Side-chain swaps in a nanobody against a DUF4878 protein

The target is the DUF4878 domain-containing protein from Geodermatophilus aquaeductus.

Target sequence: MVLVTAGVAAWLTFTDAHRSPRAVAEAFLTANERHDWAASWELLCRSEQLRHESFAMWSDVQDLRVEIRSPALEGETVTVEDVRPNERSARPSYVIDLEHDLGSAVYFDTLLVVEEDGEYRACGQP

Starting nanobody, numbered sequentially along its chain: EVQLVESGGGLVQAGGSLRLSCVASGITIEEHWMAWYRQPPGNERDWVATIAEETTKYADSVKGRFTVSRDNAKNTLYLQMNSLEPEDTATYYCWDMDEFIWGQGTLVTVSS

The two are predicted to dock like this:
């Protein structure tokens, strides 16, 4: 969420995006819902950024995915349903359970969140 | 492992046509989002066309002249290029949008 209020409030909101697995997941979902590809790119883990090659490629691919799927996903809301430690990982990571609500249908998937250099990052799987 | 191999490039006069092919292995091309990109000499790669499920999309510069399609039995992606212009000169790349794998490219040169 982008705040139009005092700088302190905006700073705390930005800082909070990296402070917990839930916060980064929610910031990532919000950025994607707004098509703010720069914001979602900055929340990606390093390995995902490398996999997508560059911000330019990330942005282009996201625009195409929206254009192709927007009729089917119109009105979709996505929420964090649960945050679970990834017990099979040697490094700190979390599985974020996501609920997709289209009004007429509900489905679930997951997002991986990892810790890198003291910050949490979205690190989705293929 | 996933491999994409393009072919069909060459030298063609302006106004001419070429059909590019991209043979895929290690994936079922019907199940993936596939794209064509091109890299003009001295420039960055530009998106050309995407085929995803039942949908095709094209860059404005090629709409009406280029058609992306696939032959699922041959696991092959095609780009039919008509009414070619010198500005279409580029190395054309096939790209698997799901695996993030590029082919090696095929050069198309359009002369005036």
């Amino acid at each position: 969420m982008v705040l139009v209020t005092a700088g302190v409030a905006a700073w705390l909101t930005f800082t909070d995006a990296h402070r917990s697995p839930r916060a980064v997941a929610e910031a990532f979902l919000t950025a994607n819902e707004r098509h703010d590809w720069a914001a979602s790119w900055e929340l990606l883990c390093r390995s995902e950024q490398l996999r997508h090659e560059s911000f330019a490629m990330w942005s282009d691919v996201q625009d195409l995915r929206v254009e192709i799927r927007s009729p089917a996903l119109e009105g979709e809301t996505v929420t964090v349903e649960d945050v679970r430690p990834n017990e099979r990982s040697a490094r700190p990571s979390y599985v974020i359970d996501l609920e997709h609500d289209l009004g007429s249908a509900v489905y679930f998937d997951t997002l991986l969140v990892v810790e890198e250099d003291g910050e949490y990052r979205a690190c989705g799987q293929p | 492992e996933v491999q994409l191999v393009e072919s069909g490039g060459g030298l063609v006069q302006a106004g001419g046509s070429l059909r590019l092919s991209c043979v895929a292995s290690g994936i079922t091309i019907e199940e993936h989002w596939m794209a064509w990109y091109r890299q003009p000499p001295g420039n960055e790669r530009d998106w050309v066309a995407t085929i995803a499920e039942e949908t095709t999309k094209y860059a404005d510069s090629v709409k009406g002249r280029f058609t992306v399609s696939r032959d699922n039995a041959k696991n092959t992606l095609y780009l039919q290029m008509n009414s070619l212009e010198p500005e279409d000169t580029a190395t054309y790349y096939c790209w698997d949008m799901d695996e993030f794998i590029w082919g090696q490219g095929t050069l198309v040169t359009v002369s005036s």

All structures and effects on binding described here are computed estimates, and none has been tested by experiment.

1. The binder's K57, in CDR2, lies against target E67 and I68 and forms a salt bridge with E67. What happens when K57->L removes the charge? Result: The swap is predicted to stabilize the complex, and this design becomes the current lead. L57 still touches both residues, and binder M97 gains contact with target L64. Nonpolar packing may be worth more here than a salt bridge that has to compete with water.

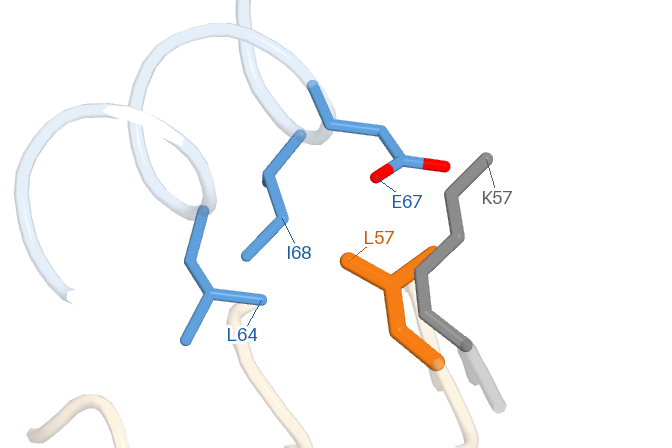
K57->L beside target L64, E67 and I68, with the old side chain in gray, the new one in orange and the target's residues in blue. In every panel, a dashed line is a polar contact in that particular model; a bond that most other predictions lack is treated as absent in the text.

2. Binder T50, also in CDR2, only grazes target L64 and I68. How does the longer, acidic side chain of T50->E fare? Result: It is far inferior by the score, and the lead stands. The nanobody can no longer be placed reliably on the target. A plausible cause is the cost of stripping water from a carboxylate beside hydrophobic side chains.

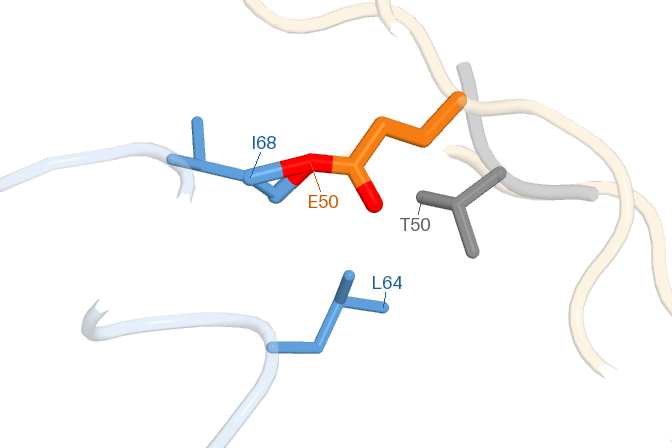
T50->E with target L64 and I68.

3. In CDR3, binder F100 rests against target R51 and H52. What does the added hydroxyl of F100->Y do? Result: Predicted stability is essentially unchanged, so the lead keeps F100. Y100 has the same neighbors and adds a hydrogen bond to H52, which perhaps only replaces bonds that both groups would make with water.

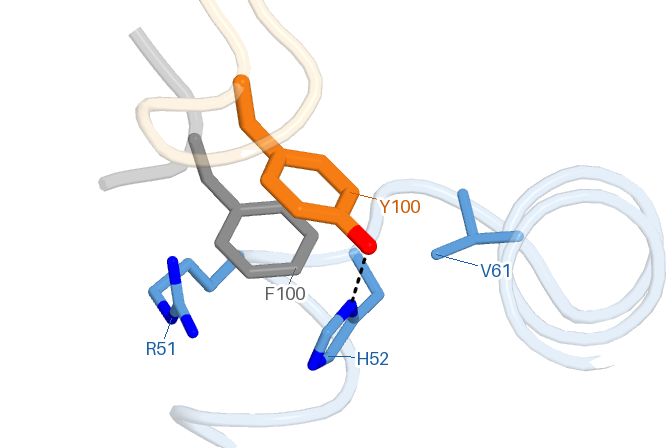
F100->Y with target R51, H52 and V61.

4. The binder's M97, in CDR3, touches target L64 and hydrogen-bonds through its backbone to target R65, while binder F100 meets target R51 and H52. What follows from M97->S/F100->Y? Result: The pair is predicted to destabilize the complex greatly and is dropped. No dependable binding arrangement emerges. Since Y100 alone makes little difference, suspicion falls on S97, which is probably too short and polar to replace methionine's packing.

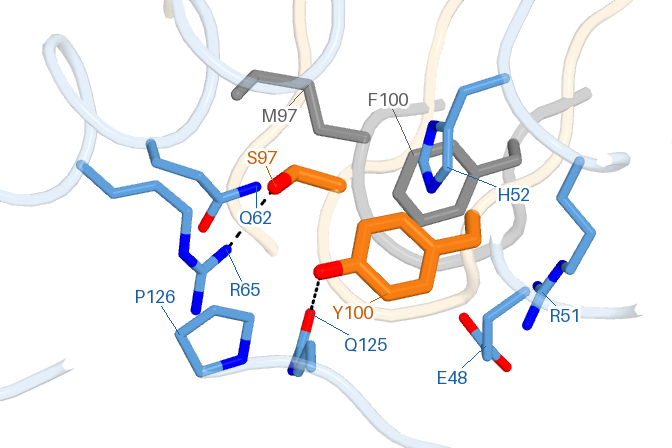
M97->S/F100->Y amid target residues including R51, H52, Q62 and R65.

5. Binder L57 sits against target E67 and I68, and binder F100 against target R51 and H52. How does L57->R/F100->Y compare with the current lead? Result: By the score it is inferior, and neither swap is kept. R57 retains leucine's neighbors and forms a salt bridge with E67, and Y100 again bonds to H52, but binder M97 loses target L64. Given step 3, arginine is the likelier cause, suggesting again that position 57 gains little from a positive charge.

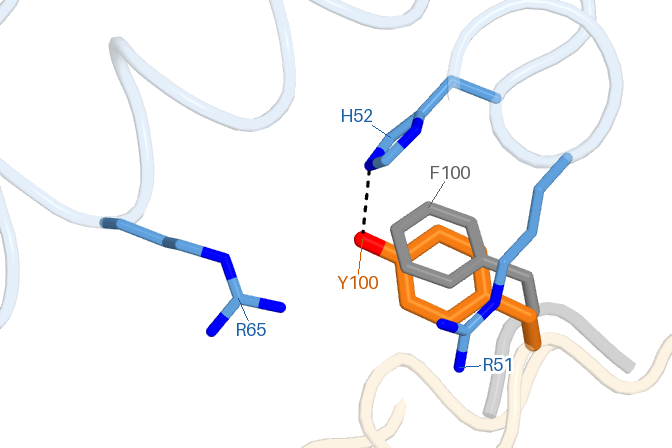
The F100->Y swap with target R51, H52 and R65.

6. In CDR1, binder T28 has no lasting contact with the target, whereas L57 touches target E67 and I68. What should we expect from T28->D/L57->K? Result: This combination is predicted to destabilize the complex, leaving the lead as it is. D28 finds no steady partner, while K57 restores the salt bridge to E67 and touches target L64 in place of I68. Undoing step 1 probably explains the loss, although D28 is not tested alone.

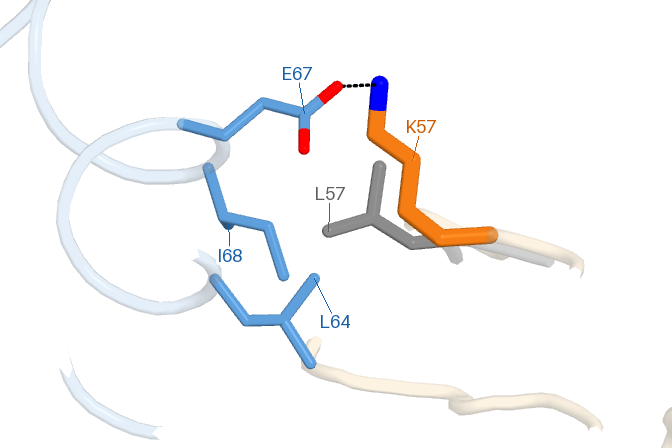
The L57->K swap with target L64, E67 and I68.

7. Suppose binder position 57 stays nonpolar beside target E67 and I68. What does the aromatic ring of L57->F bring? Result: The variant is far inferior by the score, and L57 stays. Its placement on the target is too uncertain to assign contacts. Shape seems to matter along with hydrophobicity, and a broad, rigid ring may not fit where leucine does.

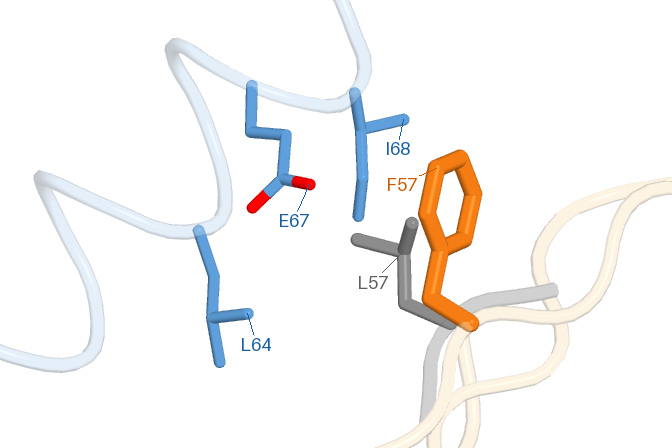
L57->F with target L64, E67 and I68.

8. In CDR3, binder W95 leans on target M57 and V61, and binder F100 on target R51 and H52. What if they exchange ring types, as W95->F/F100->W? Result: The exchange is predicted to stabilize the complex greatly, and both swaps enter the current lead. F95 keeps only M57, while W100 reaches across target H52, E53, M57 and V61 and hydrogen-bonds to E53. Binder M97 loses target L64. The smaller ring at 95 may make room for the larger one at 100, but neither swap can be credited alone.

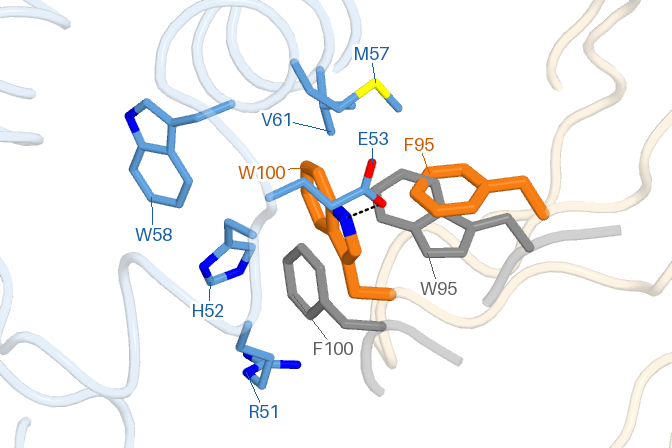
W95->F/F100->W with target R51, H52, E53, M57, W58 and V61.

9. The binder's T55, in CDR2, touches target I68. Does it matter if T55->V replaces its hydroxyl with a methyl group? Result: The two designs are about level by the score, and T55 remains. Valine also touches I68, so this contact appears not to depend on the hydroxyl.

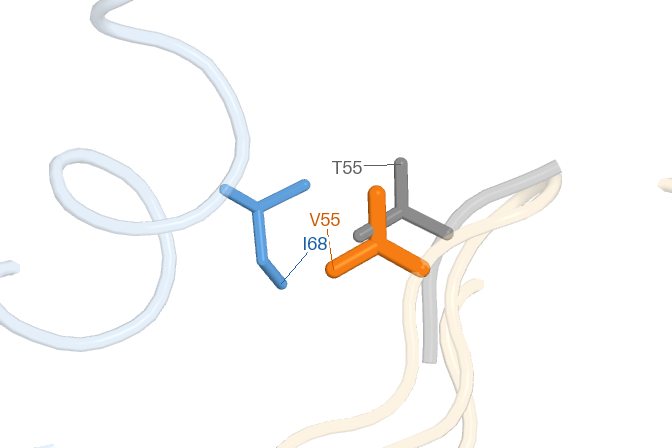
T55->V next to target I68.

10. Binder F95 contacts target M57, and binder D98, also in CDR3, forms a salt bridge with target R65. How does the complex respond to F95->P/D98->S? Result: A large destabilization is predicted, and the pair is set aside. The model settles on no trustworthy placement. Proline removes the aromatic ring and may distort the backbone, while serine cannot form the salt bridge, so either or both could be responsible.

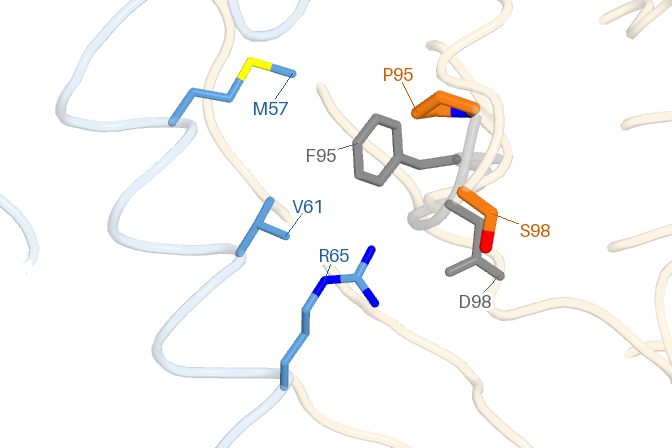
F95->P/D98->S with target M57, V61 and R65.

11. In CDR1, binder W33 spreads over target R65, I68 and R69. What comes of W33->P, which puts a small, rigid residue there? Result: The design is superior by the score and takes over as the current lead. P33 touches only I68, and binder M97 regains target L64. The contacts do not readily explain the gain, though proline may steady the loop or relieve crowding against the target helix.

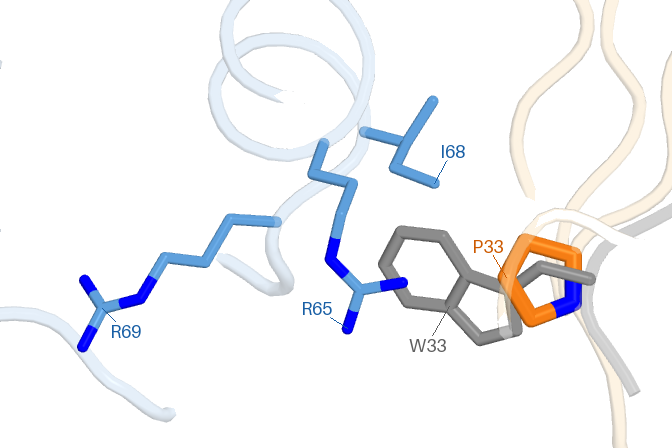
W33->P with target R65, I68 and R69.

12. Binder T55 still rests on target I68. What difference does a long, positive side chain make in T55->R? Result: Predicted stability hardly moves, and the swap is not adopted. R55 touches target I68 and P71 and hydrogen-bonds to the backbone of I68. Binder M97 gains target V61, but binder P33 and F95 lose target I68 and M57, respectively. The gains and losses may simply cancel.

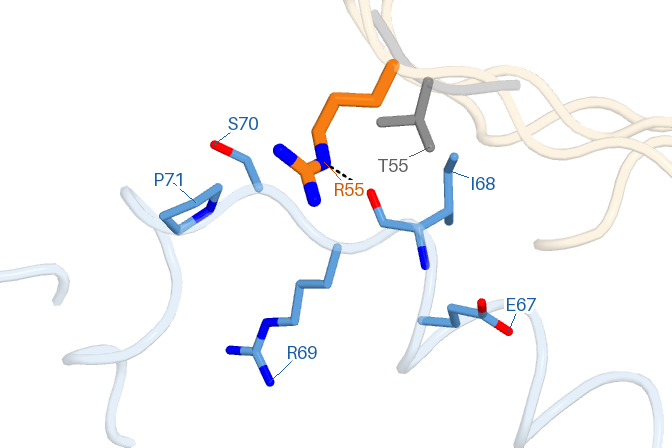
T55->R with target E67, I68, R69, S70 and P71.

13. In the current lead, binder W100 lies against target R51, H52, M57, W58 and V61 and hydrogen-bonds to target E53. How does the smaller, more polar ring of W100->H compare? Result: Histidine is predicted to destabilize the complex, so W100 is retained. H100 touches R51 and H52 and bonds to H52, but gives up the other partners. Tryptophan's advantage likely lies in reaching the hydrophobic patch and E53 at once.

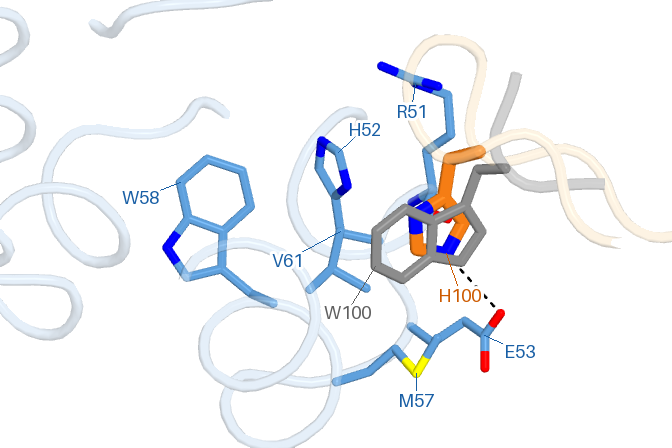
W100->H with target R51, H52, E53, M57, W58 and V61.

14. Binder F95 touches target M57, and the backbone of binder E99, in CDR3, hydrogen-bonds to target R51. What is the effect of F95->Y/E99->D? Result: By the score the pair is far inferior, and the lead holds. The nanobody shifts on the target, with Y95 bonding to target H52 and touching target V61, and D99 lacking a steady partner. Binder P33 moves from target I68 to R69, while framework residues Y37 and R45 pick up target V61 and E53, respectively. Binder W100 loses target M57 and its bond to target E53. That disturbance may be the main cost, though it cannot be traced to either swap alone.

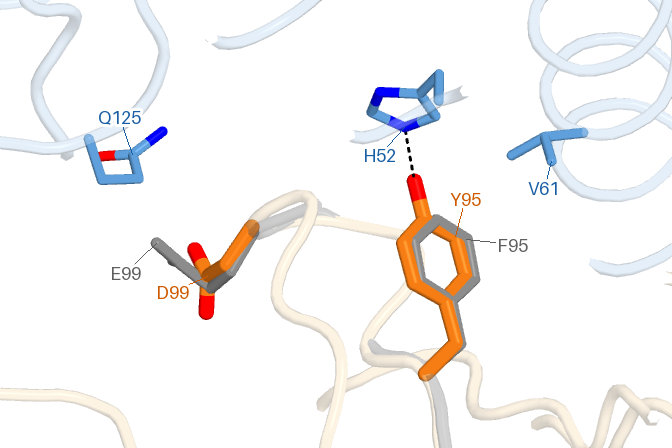
F95->Y/E99->D with target H52, V61 and Q125, the old binder overlaid on the new pose.

15. The binder's A52, in CDR2, meets target I68 with just a methyl group for a side chain. What happens with the far bulkier A52->W? Result: The variant is neither clearly superior nor inferior by the score, so A52 stays. W52 touches target I68 and R69. Binder P33 trades I68 for R69, and binder D98 gains a salt bridge to R69. Binder M97 reaches target V61, while binder F95 loses target M57. There seems to be room for bulk, but the rearranged contacts bring no net benefit.

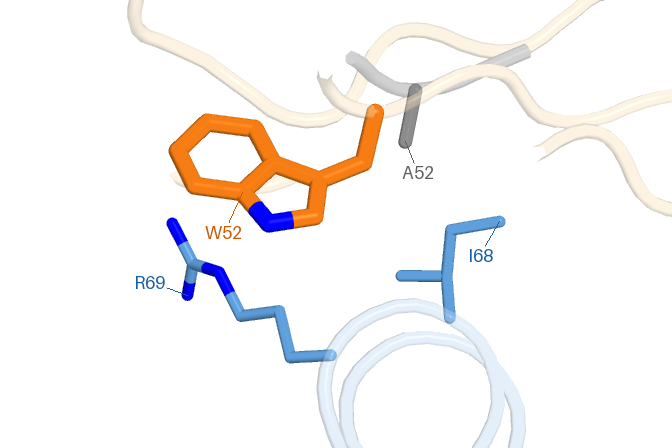
A52->W with target I68 and R69.

16. Binder E99 has a backbone hydrogen bond to target R51. What does reversing its charge with E99->K do? Result: The complex is predicted to be about as stable as before, and the lead keeps E99. K99 makes the same backbone bond, which probably explains why the side chain's charge matters so little.

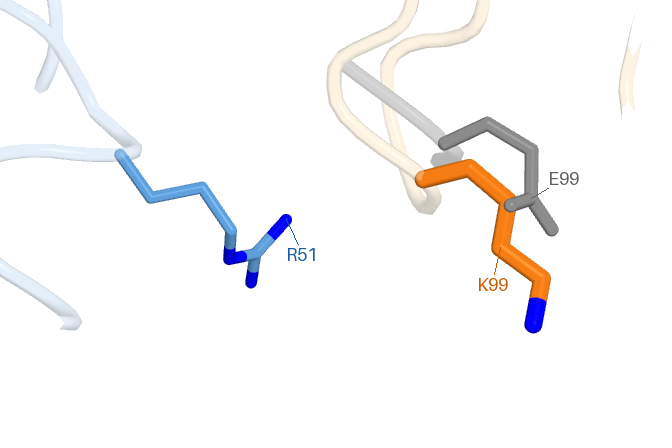
E99->K next to target R51.

17. Binder T55 contacts target I68, and binder F95 contacts target M57. Where does T55->D/F95->S leave the design? Result: It is far inferior to the current lead by the score and is discarded. No reliable bound structure is obtained. Losing the ring at 95 is a plausible cause, since position 55 tolerates valine and arginine, but an acid beside I68 could also contribute.

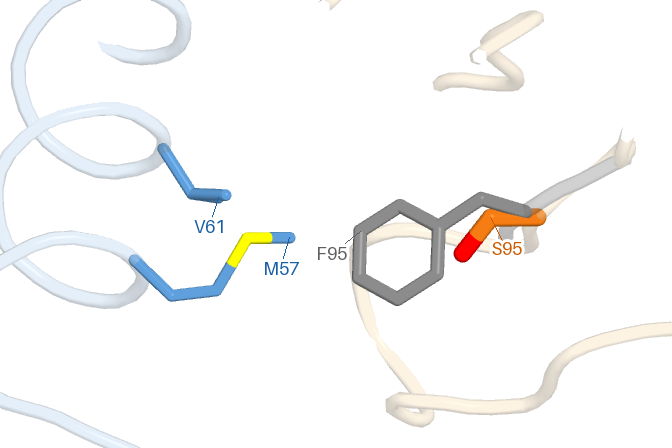
The F95->S swap with target M57 and V61, the variant overlaid on the earlier design's pose.

The best design overall carries W33->P/K57->L/W95->F/F100->W, from steps 1, 8 and 11. It is far superior to the starting nanobody by the score, and its interface is modeled with confidence.

Final sequence: EVQLVESGGGLVQAGGSLRLSCVASGITIEEHPMAWYRQPPGNERDWVATIAEETTLYADSVKGRFTVSRDNAKNTLYLQMNSLEPEDTATYYCFDMDEWIWGQGTLVTVSS

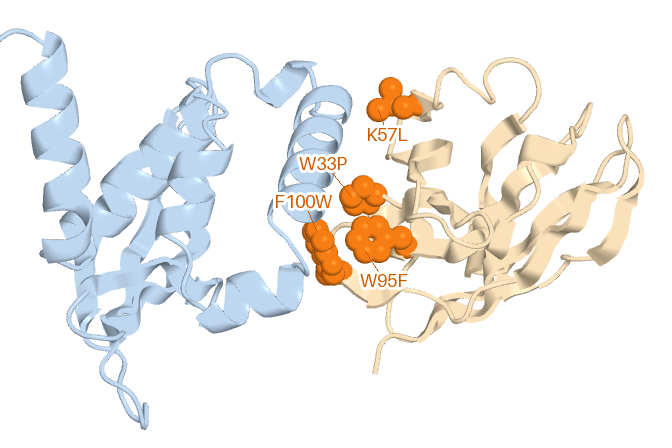
The whole final complex, with the target in pale blue, the binder in pale orange and the side chains that differ from the start as orange spheres.

What, then, does this target want from a binder? The predictions favor well-fitted nonpolar side chains along a mostly helical surface, supported by polar contacts. Around target M57, W58 and V61, they favor tryptophan at binder position 100 paired with phenylalanine at 95. The binder's framework contributes here too: Y37 and W102 touch target M57, while W102 hydrogen-bonds to target E53 and R45 forms a salt bridge with it.

Farther along the helix, binder M97 covers target L64 and R65, with binder W47 also on L64 and binder D98 paired with R65, and a long nonpolar side chain appears preferable at 97. Target I68 is surrounded by binder P33, T50, A52, T55 and L57. Here the predictions prefer proline to tryptophan at 33, and leucine to lysine, arginine or phenylalanine at 57.

They argue against glutamate at binder position 50, serine at 97 and histidine at 100. Every variant that replaces F95 also fares much worse, although each carries a second swap. The single swaps at 52, 55 and 99 are tolerated without gain, and an added hydrogen bond or salt bridge is not by itself enough to improve predicted binding.